Scientist: The target is a DUF5348 domain-containing protein from Oscillibacter: MREGILIPDMQSGRADIHFSSDDCYGGLHCGTTMDIWLNEQWVPTRIEMDSRGWFLVGVQIETLWGQRVRIRW

The starting binder is this nanobody: QVQLVESGGGSVQAGGSLRLSCAASGSSYIILLMGWYRQAPGKQRELVAAIFNESITYYADFVKGRFTISRDNAKNTVYLQMNSLKPEDTAVYYCKALAVSKSNLNPLDAYWGQGTQVTVSS

Here is the predicted structure of the unmutated complex.
């Protein structure tokens, strides 16, 4: 699994994961699973999109943007 | 609503420097990403650089090493320091922001400035 930061893609607004200055996931799709770092532990979640925008299923957070995640590459 | 106002464009000789600024105003939003695009005549608008908060930066390959993006979150202002300018850098430079509303922190809205002309003569 690779760790990164959930950041929107500047051009498309699609959710993406920034791994390093030159490396990103390349645009997330609905149903993509990942772990989010919350309360000093990795919590499994899934990204989805609806009329309110992108969100992570089953976690209590103010925003998904800027969150530390890890994903199977 | 977010309004973006660019400044700092102008004309310089090749090898010169310019510093672009883009000030964002609006009280209902939190600005996540700010960045710069450019469009030369007959070309598509292209991303130059972007910054998330104050720390995570992206640079297009064609400008890496010559331009530096920075952001002052207290002023909600993004800067593009442009050094070693070349005639091929001549374009209209546009500020863009991606923001969320303070009432719902997930939906993204995109905002554009009106653009500022940069002209580099040989």
């Amino acid at each position: 699994m690779r760790e990164g930061i959930l950041i929107p893609d500047m051009q498309s607004g699609r959710a993406d994961i920034h791994f390093s200055s030159d490396d990103c996931y390349g645009g997330l799709h609905c149903g993509t699973t990942m772990d989010i770092w919350l309360n000093e532990q990795w919590v499994p979640t899934r990204i989805e999109m609806d009329s309110r925008g992108w969100f992570l299923v089953g976690v209590q957070i103010e925003t998904l943007w800027g969150q530390r995640v890890r994903i199977r590459w | 609503q977010v309004q973006l106002v660019e400044s700092g464009g102008g004309s310089v000789q090749a090898g010169g420097s310019l510093r672009l600024s883009c000030a964002a105003s609006g009280s209902s939003y939190i600005i996540l990403l700010m960045g710069w695009y450019r469009q030369a005549p007959g070309k598509q608008r292209e991303l130059v650089a972007a910054i998330f908060n104050e720390s995570i930066t992206y640079y297009a390959d064609f400008v890496k090493g010559r331009f530096t993006i920075s952001r002052d979150n207290a002023k909600n202002t993004v800067y593009l320091q442009m050094n070693s300018l070349k005639p091929e850098d001549t374009a209209v430079y546009y500020c863009k922001a991606l923001a969320v509303s303070k009432s719902n922190l997930n939906p993204l809205d995109a905002y554009w400035g009106q653009g500022t002309q940069v002209t580099v003569s040989s």

Where do they meet?

Colleague: The structures and binding effects here are all computed, not measured, and numbering runs sequentially along each chain. The site centres on the target's Pro8, Met10 and Trp65, which meet leucines from the nanobody's CDR1 and CDR3. Framework residues help enclose Met10. CDR2 covers target Ile5, Ile7 and His18, while CDR3 reaches the target loops carrying Arg52, Glu62 and Thr63.

Scientist: With that as the parent sequence, what does F52I in CDR2 do?

Colleague: It gives a large predicted loss. Binder Phe52 rests against target Ile7 and Gly66, and the mutant cannot be placed reliably. A branched side chain may be a poor substitute for a flat ring there.

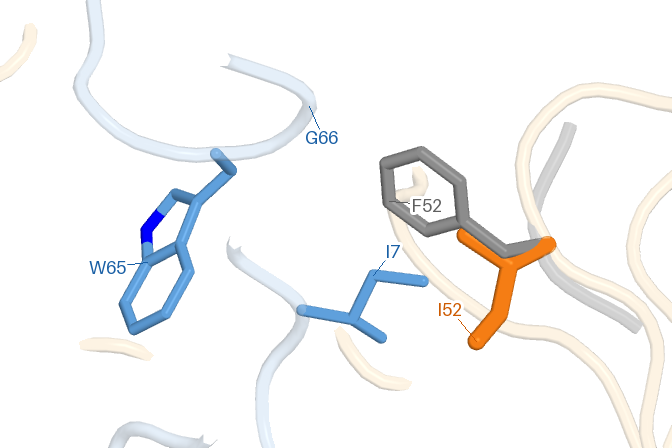
F52I overlaid on the parent's pose near target Ile7, Trp65 and Gly66, with the old side chain gray, the new one orange and target residues blue. Each close-up shows one of several predicted models, with close polar atoms joined by dashes; the text counts only contacts that most of the models share.

Scientist: What about I56A+L105F?

Colleague: Another large predicted loss, with no dependable binding geometry. In the parent, CDR2's Ile56 meets target Ile5 and His18, and CDR3's Leu105 meets target Glu62 and Thr63. Either lost packing or added bulk could be responsible.

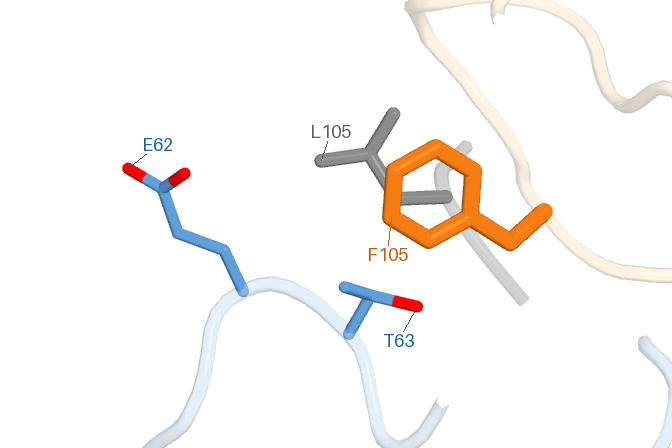
L105F on the parent's pose, beside target Glu62 and Thr63.

Scientist: And L32I+L33D+L105T?

Colleague: The predicted loss is large and the placement uncertain. CDR1's Leu32 normally contacts target Trp65, and Leu33 covers target Pro8 and Met10. Burying aspartate on that nonpolar patch is probably costly, though the other mutations may contribute.

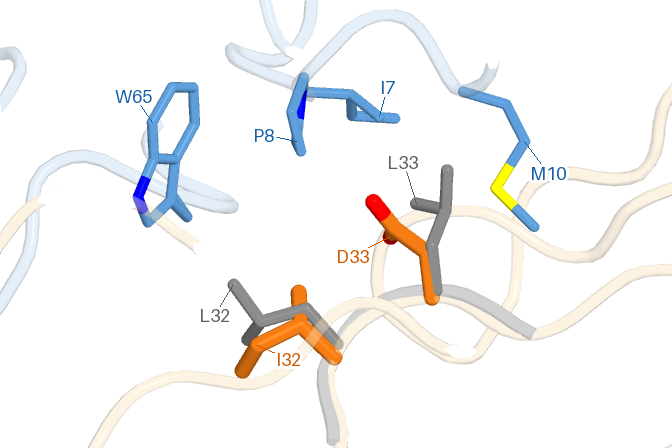
L33D and L32I on the parent's pose, near target Pro8, Met10 and Trp65.

Scientist: How does G35N+N104T fare?

Colleague: It shows a large predicted loss and no settled pose. CDR1's Gly35 only grazes target Met10, as CDR3's Asn104 does target Arg52, so their contacts explain little. Position 35 may lack room for a side chain.

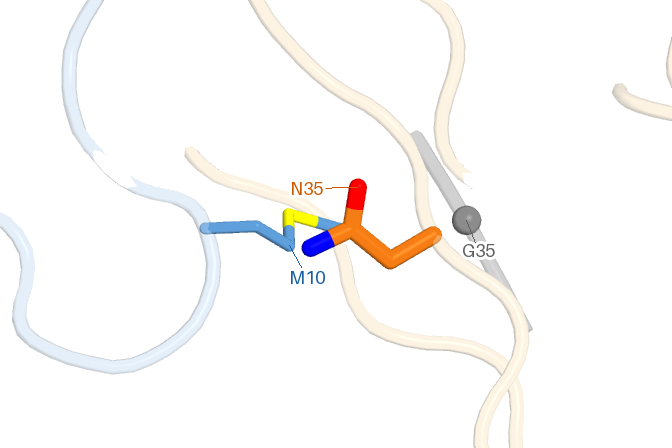
G35N on the parent's pose, beside target Met10.

Scientist: What happens with L98R in CDR3?

Colleague: A large loss is predicted. Binder Leu98 lies against target Pro8 and Met10. Arginine hydrogen-bonds to the target backbone at Met10 and Gln11 but leaves Pro8. The nanobody shifts, and its Lys64 loses a salt bridge to target Asp22. The new bonds apparently cannot replace the nonpolar fit.

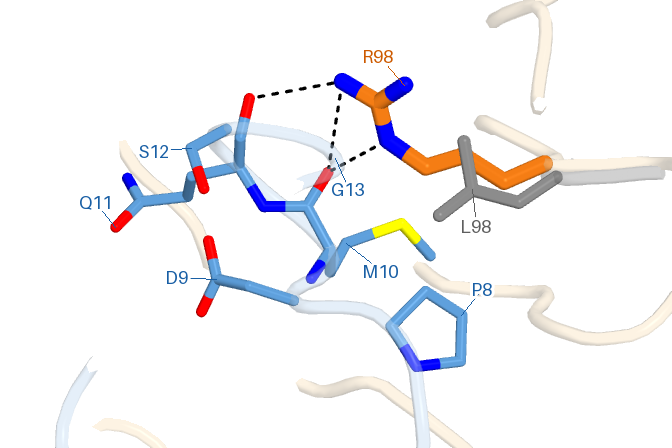
L98R among target Pro8, Met10, Gln11 and Gly13.

Scientist: And L33Y+T57L?

Colleague: That candidate suffers a large predicted loss, with no trustworthy pose. Tyrosine may crowd target Pro8 and Met10, where leucine fits. However, CDR2's Thr57, which skims target His18 and Ser21, also changes.

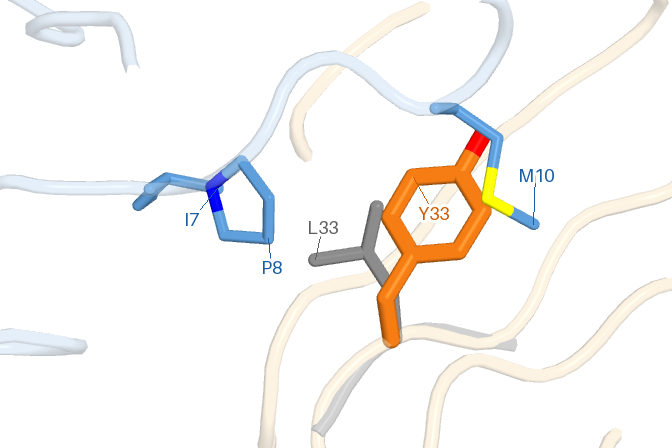
L33Y on the parent's pose, near target Ile7, Pro8 and Met10.

Scientist: What does L33V+N106G do?

Colleague: It brings a predicted gain and becomes the parent sequence. Valine keeps target Pro8 and Met10, and binder Leu32 and Phe52 now reach Pro8 too, although the Lys64 salt bridge goes. CDR3 position 106 makes only faint contact before and after. Closer seating around Pro8 may help, but neither mutation is isolated.

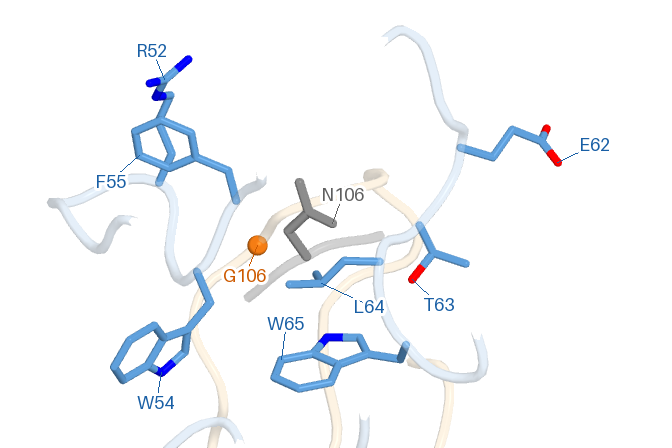
N106G near target Arg52, Trp54 and Trp65.

Scientist: How about P107K in CDR3?

Colleague: A gain is predicted, so it carries forward. Lysine largely gives up proline's packing against target Arg52, but binder Asn104, Leu105 and Gly106 gain hydrogen bonds to target Arg52, Trp65 and Trp54, respectively. Removing proline plausibly lets the backbone settle into them.

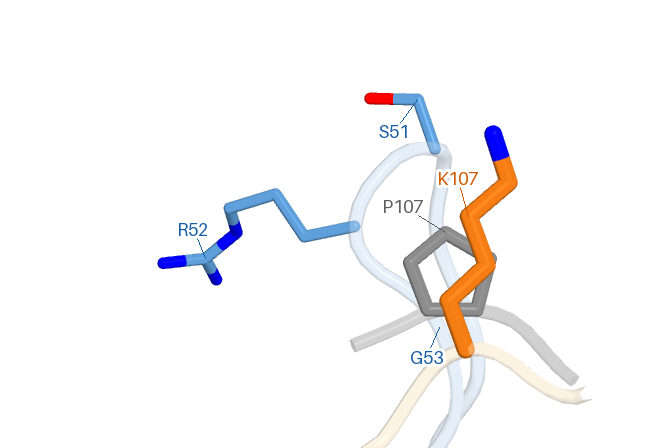
P107K beside target Ser51, Arg52 and Gly53.

Scientist: And Y58K in CDR2?

Colleague: Predicted binding is about level, so the parent sequence stays. Tyrosine has no steady partner, while lysine forms a salt bridge with target Asp9 and a hydrogen bond to target Gln11. These may only repay the cost of displacing water.

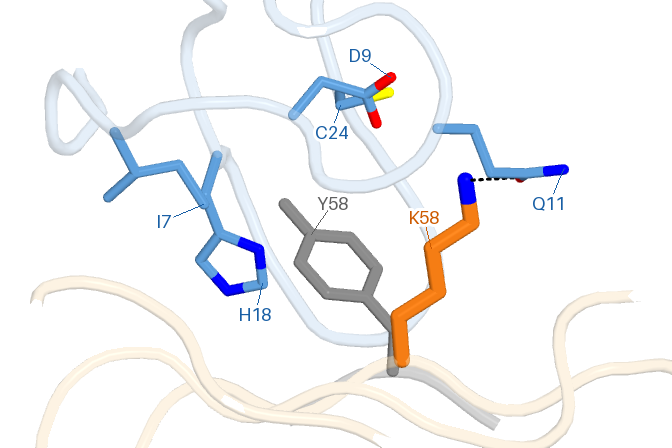
Y58K near target Asp9 and Gln11.

Scientist: What about S101P?

Colleague: Essentially no change is predicted, and it is not kept. Neither residue at this CDR3 position consistently touches the target.

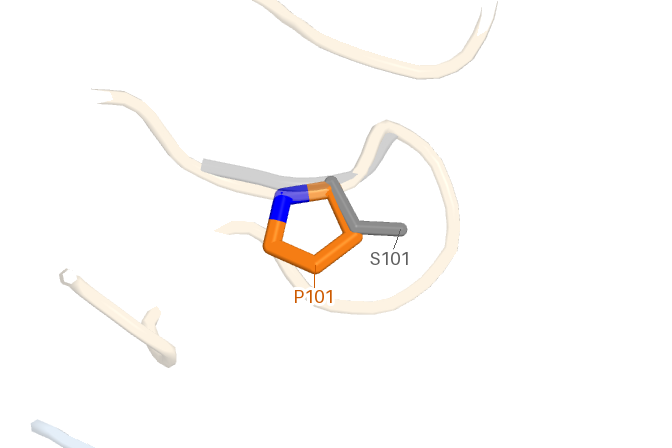
S101P, with no target residue close enough to draw.

Scientist: How does G106L compare?

Colleague: It is a predicted loss. Leucine keeps glycine's backbone bond to target Trp54 and adds contact with target Arg52 and Gly53. But binder Leu105 loses its packing with target Thr63 and its bond to target Trp65, suggesting that the new side chain displaces its neighbour.

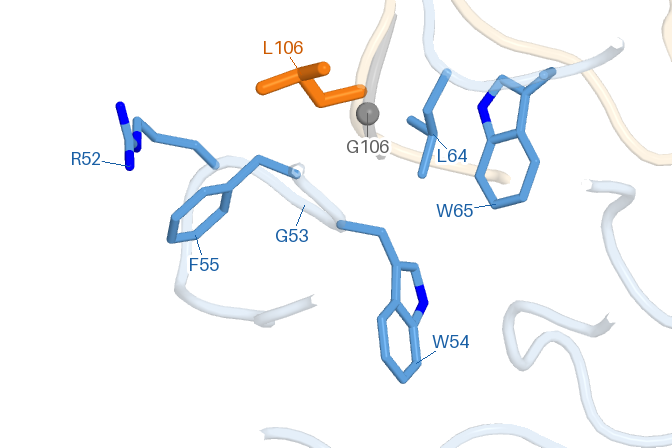
G106L among target Arg52, Gly53, Trp54 and Trp65.

Scientist: And I56T+N104S?

Colleague: Here too a loss is predicted. Binder Thr56 retains target His18 but drops target Ile5 and Ile7, and binder Phe52 leaves target Pro8. Serine preserves asparagine's bond to the target Arg52 backbone, so reduced nonpolar packing is the likelier cause.

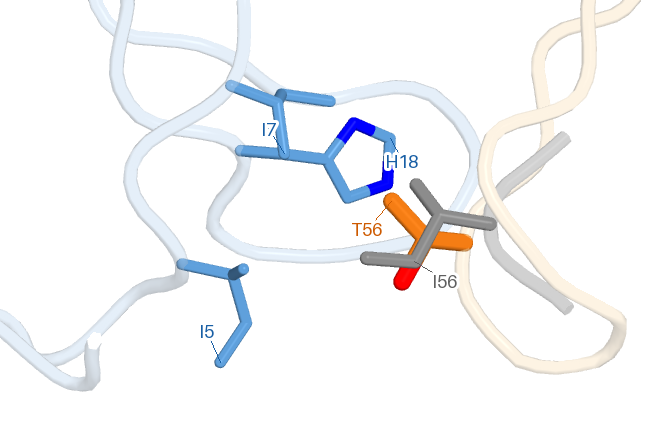
I56T beside target Ile5, Ile7 and His18.

Scientist: What comes of G35I+T57I+Y58W?

Colleague: A large predicted loss, with no reliable placement. The original residues touch the target lightly at most. Crowding near target Met10 is possible, but cannot be separated from the CDR2 changes.

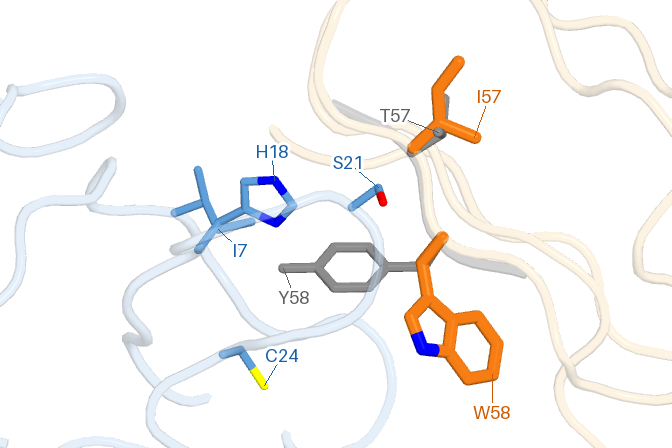
Y58W and T57I on the parent's pose, near target Ile7, His18 and Ser21.

Scientist: And G35H alone?

Colleague: That also produces a large predicted loss and an unresolved pose. Together with the asparagine and isoleucine candidates, it suggests that binder Gly35 leaves space that target Met10 needs.

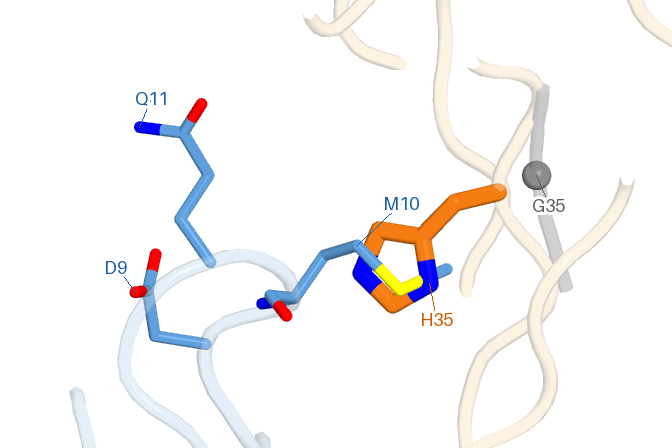
G35H on the parent's pose, beside target Asp9, Met10 and Gln11.

Scientist: What about N104Y+G106N+L108F in CDR3?

Colleague: This is a predicted gain and the new parent sequence. Binder Phe108 keeps leucine's target partners, Pro8 and Trp65, and adds Gly13, Arg14 and Trp54. Binder Tyr104 leans on target Arg52, replacing a hydrogen bond. Binder Asn106, only loosely engaged in the starting design, now hydrogen-bonds to target Trp65 and the backbone of Glu62 and Leu64, while retaining the Trp54 backbone bond. The altered loop may position it better, though the gain belongs to the mutations jointly.

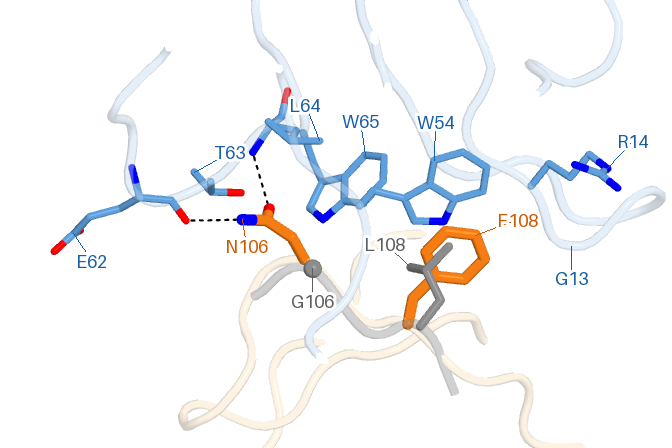
G106N and L108F among target Arg14, Trp54, Glu62, Leu64 and Trp65.

Scientist: What does N106H do?

Colleague: It causes a large predicted loss. Histidine still bonds to target Trp54 but loses the bonds to target Glu62, Leu64 and Trp65. Asparagine's compact amide, both donor and acceptor, seems matched to that loop.

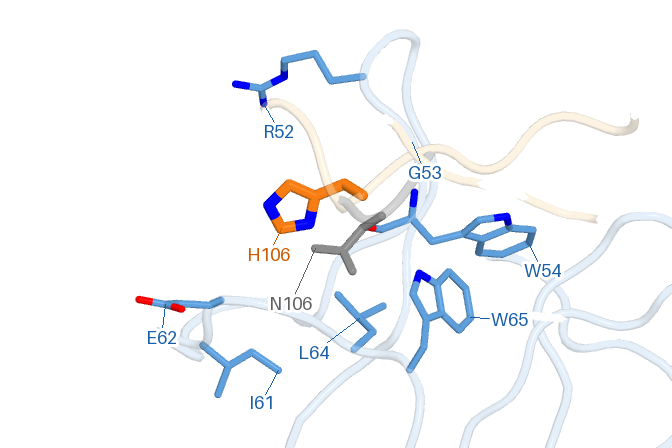
N106H near target Trp54, Glu62, Leu64 and Trp65.

Scientist: And T57H+N106S?

Colleague: Again the predicted loss is large. Binder position 57 stays peripheral. Serine keeps the backbone bond to target Trp54 and touches target Gly53, but seems too short for asparagine's other bonds.

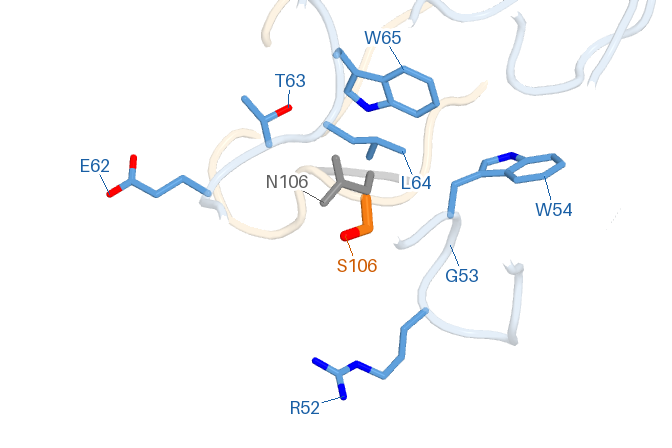
N106S near target Gly53, Trp54, Glu62 and Trp65.

Scientist: How does Y58S+L98I+N106D fare?

Colleague: It comes out as a large predicted loss. Aspartate resembles asparagine in shape, but its side chain cannot donate hydrogen bonds, and the same network disappears. Binder Ile98 also drops leucine's contact with target Asp9, while position 58 stays marginal, so aspartate may not be the only cause.

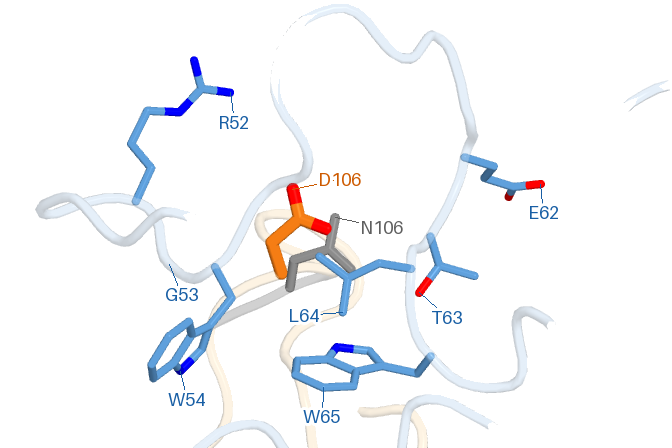
N106D near target Trp54, Glu62, Leu64 and Trp65.

Scientist: Which design is best overall?

Colleague: The one carrying L33V+N104Y+P107K+L108F, with Asn106 restored. It has a confidently modelled interface and a large predicted gain over the start: QVQLVESGGGSVQAGGSLRLSCAASGSSYIILVMGWYRQAPGKQRELVAAIFNESITYYADFVKGRFTISRDNAKNTVYLQMNSLKPEDTAVYYCKALAVSKSYLNKFDAYWGQGTQVTVSS

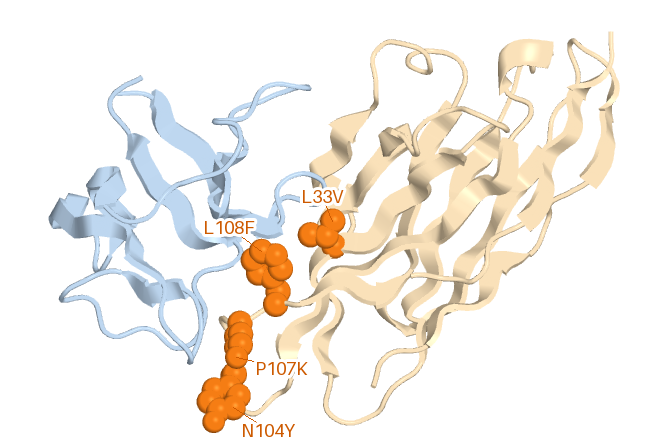
The final complex, with the target pale blue, the binder pale orange and side chains that differ from the start as orange spheres.

Scientist: So what does this target want from a binder?

Colleague: The predictions favor close nonpolar cover of target Pro8, Met10 and Trp65, supplied by binder Leu32, Val33 and Leu98 and the aromatic rings of Phe52 and Phe108. Binder Ile56 extends that cover to target Ile5, while framework Tyr37 and Lys96 hydrogen-bond to the target Met10 backbone. In CDR3, they favor a backbone free to pair with target Trp54 and, alongside binder Tyr104, Lys107 and Phe108, an asparagine amide at 106.

They disfavor added bulk at binder position 35, arginine at 98 and proline at 107, and probably charge or a large ring at 33 and smaller side chains at 56. Extra polar contacts alone need not bring a predicted gain, especially when they disturb the packing nearby.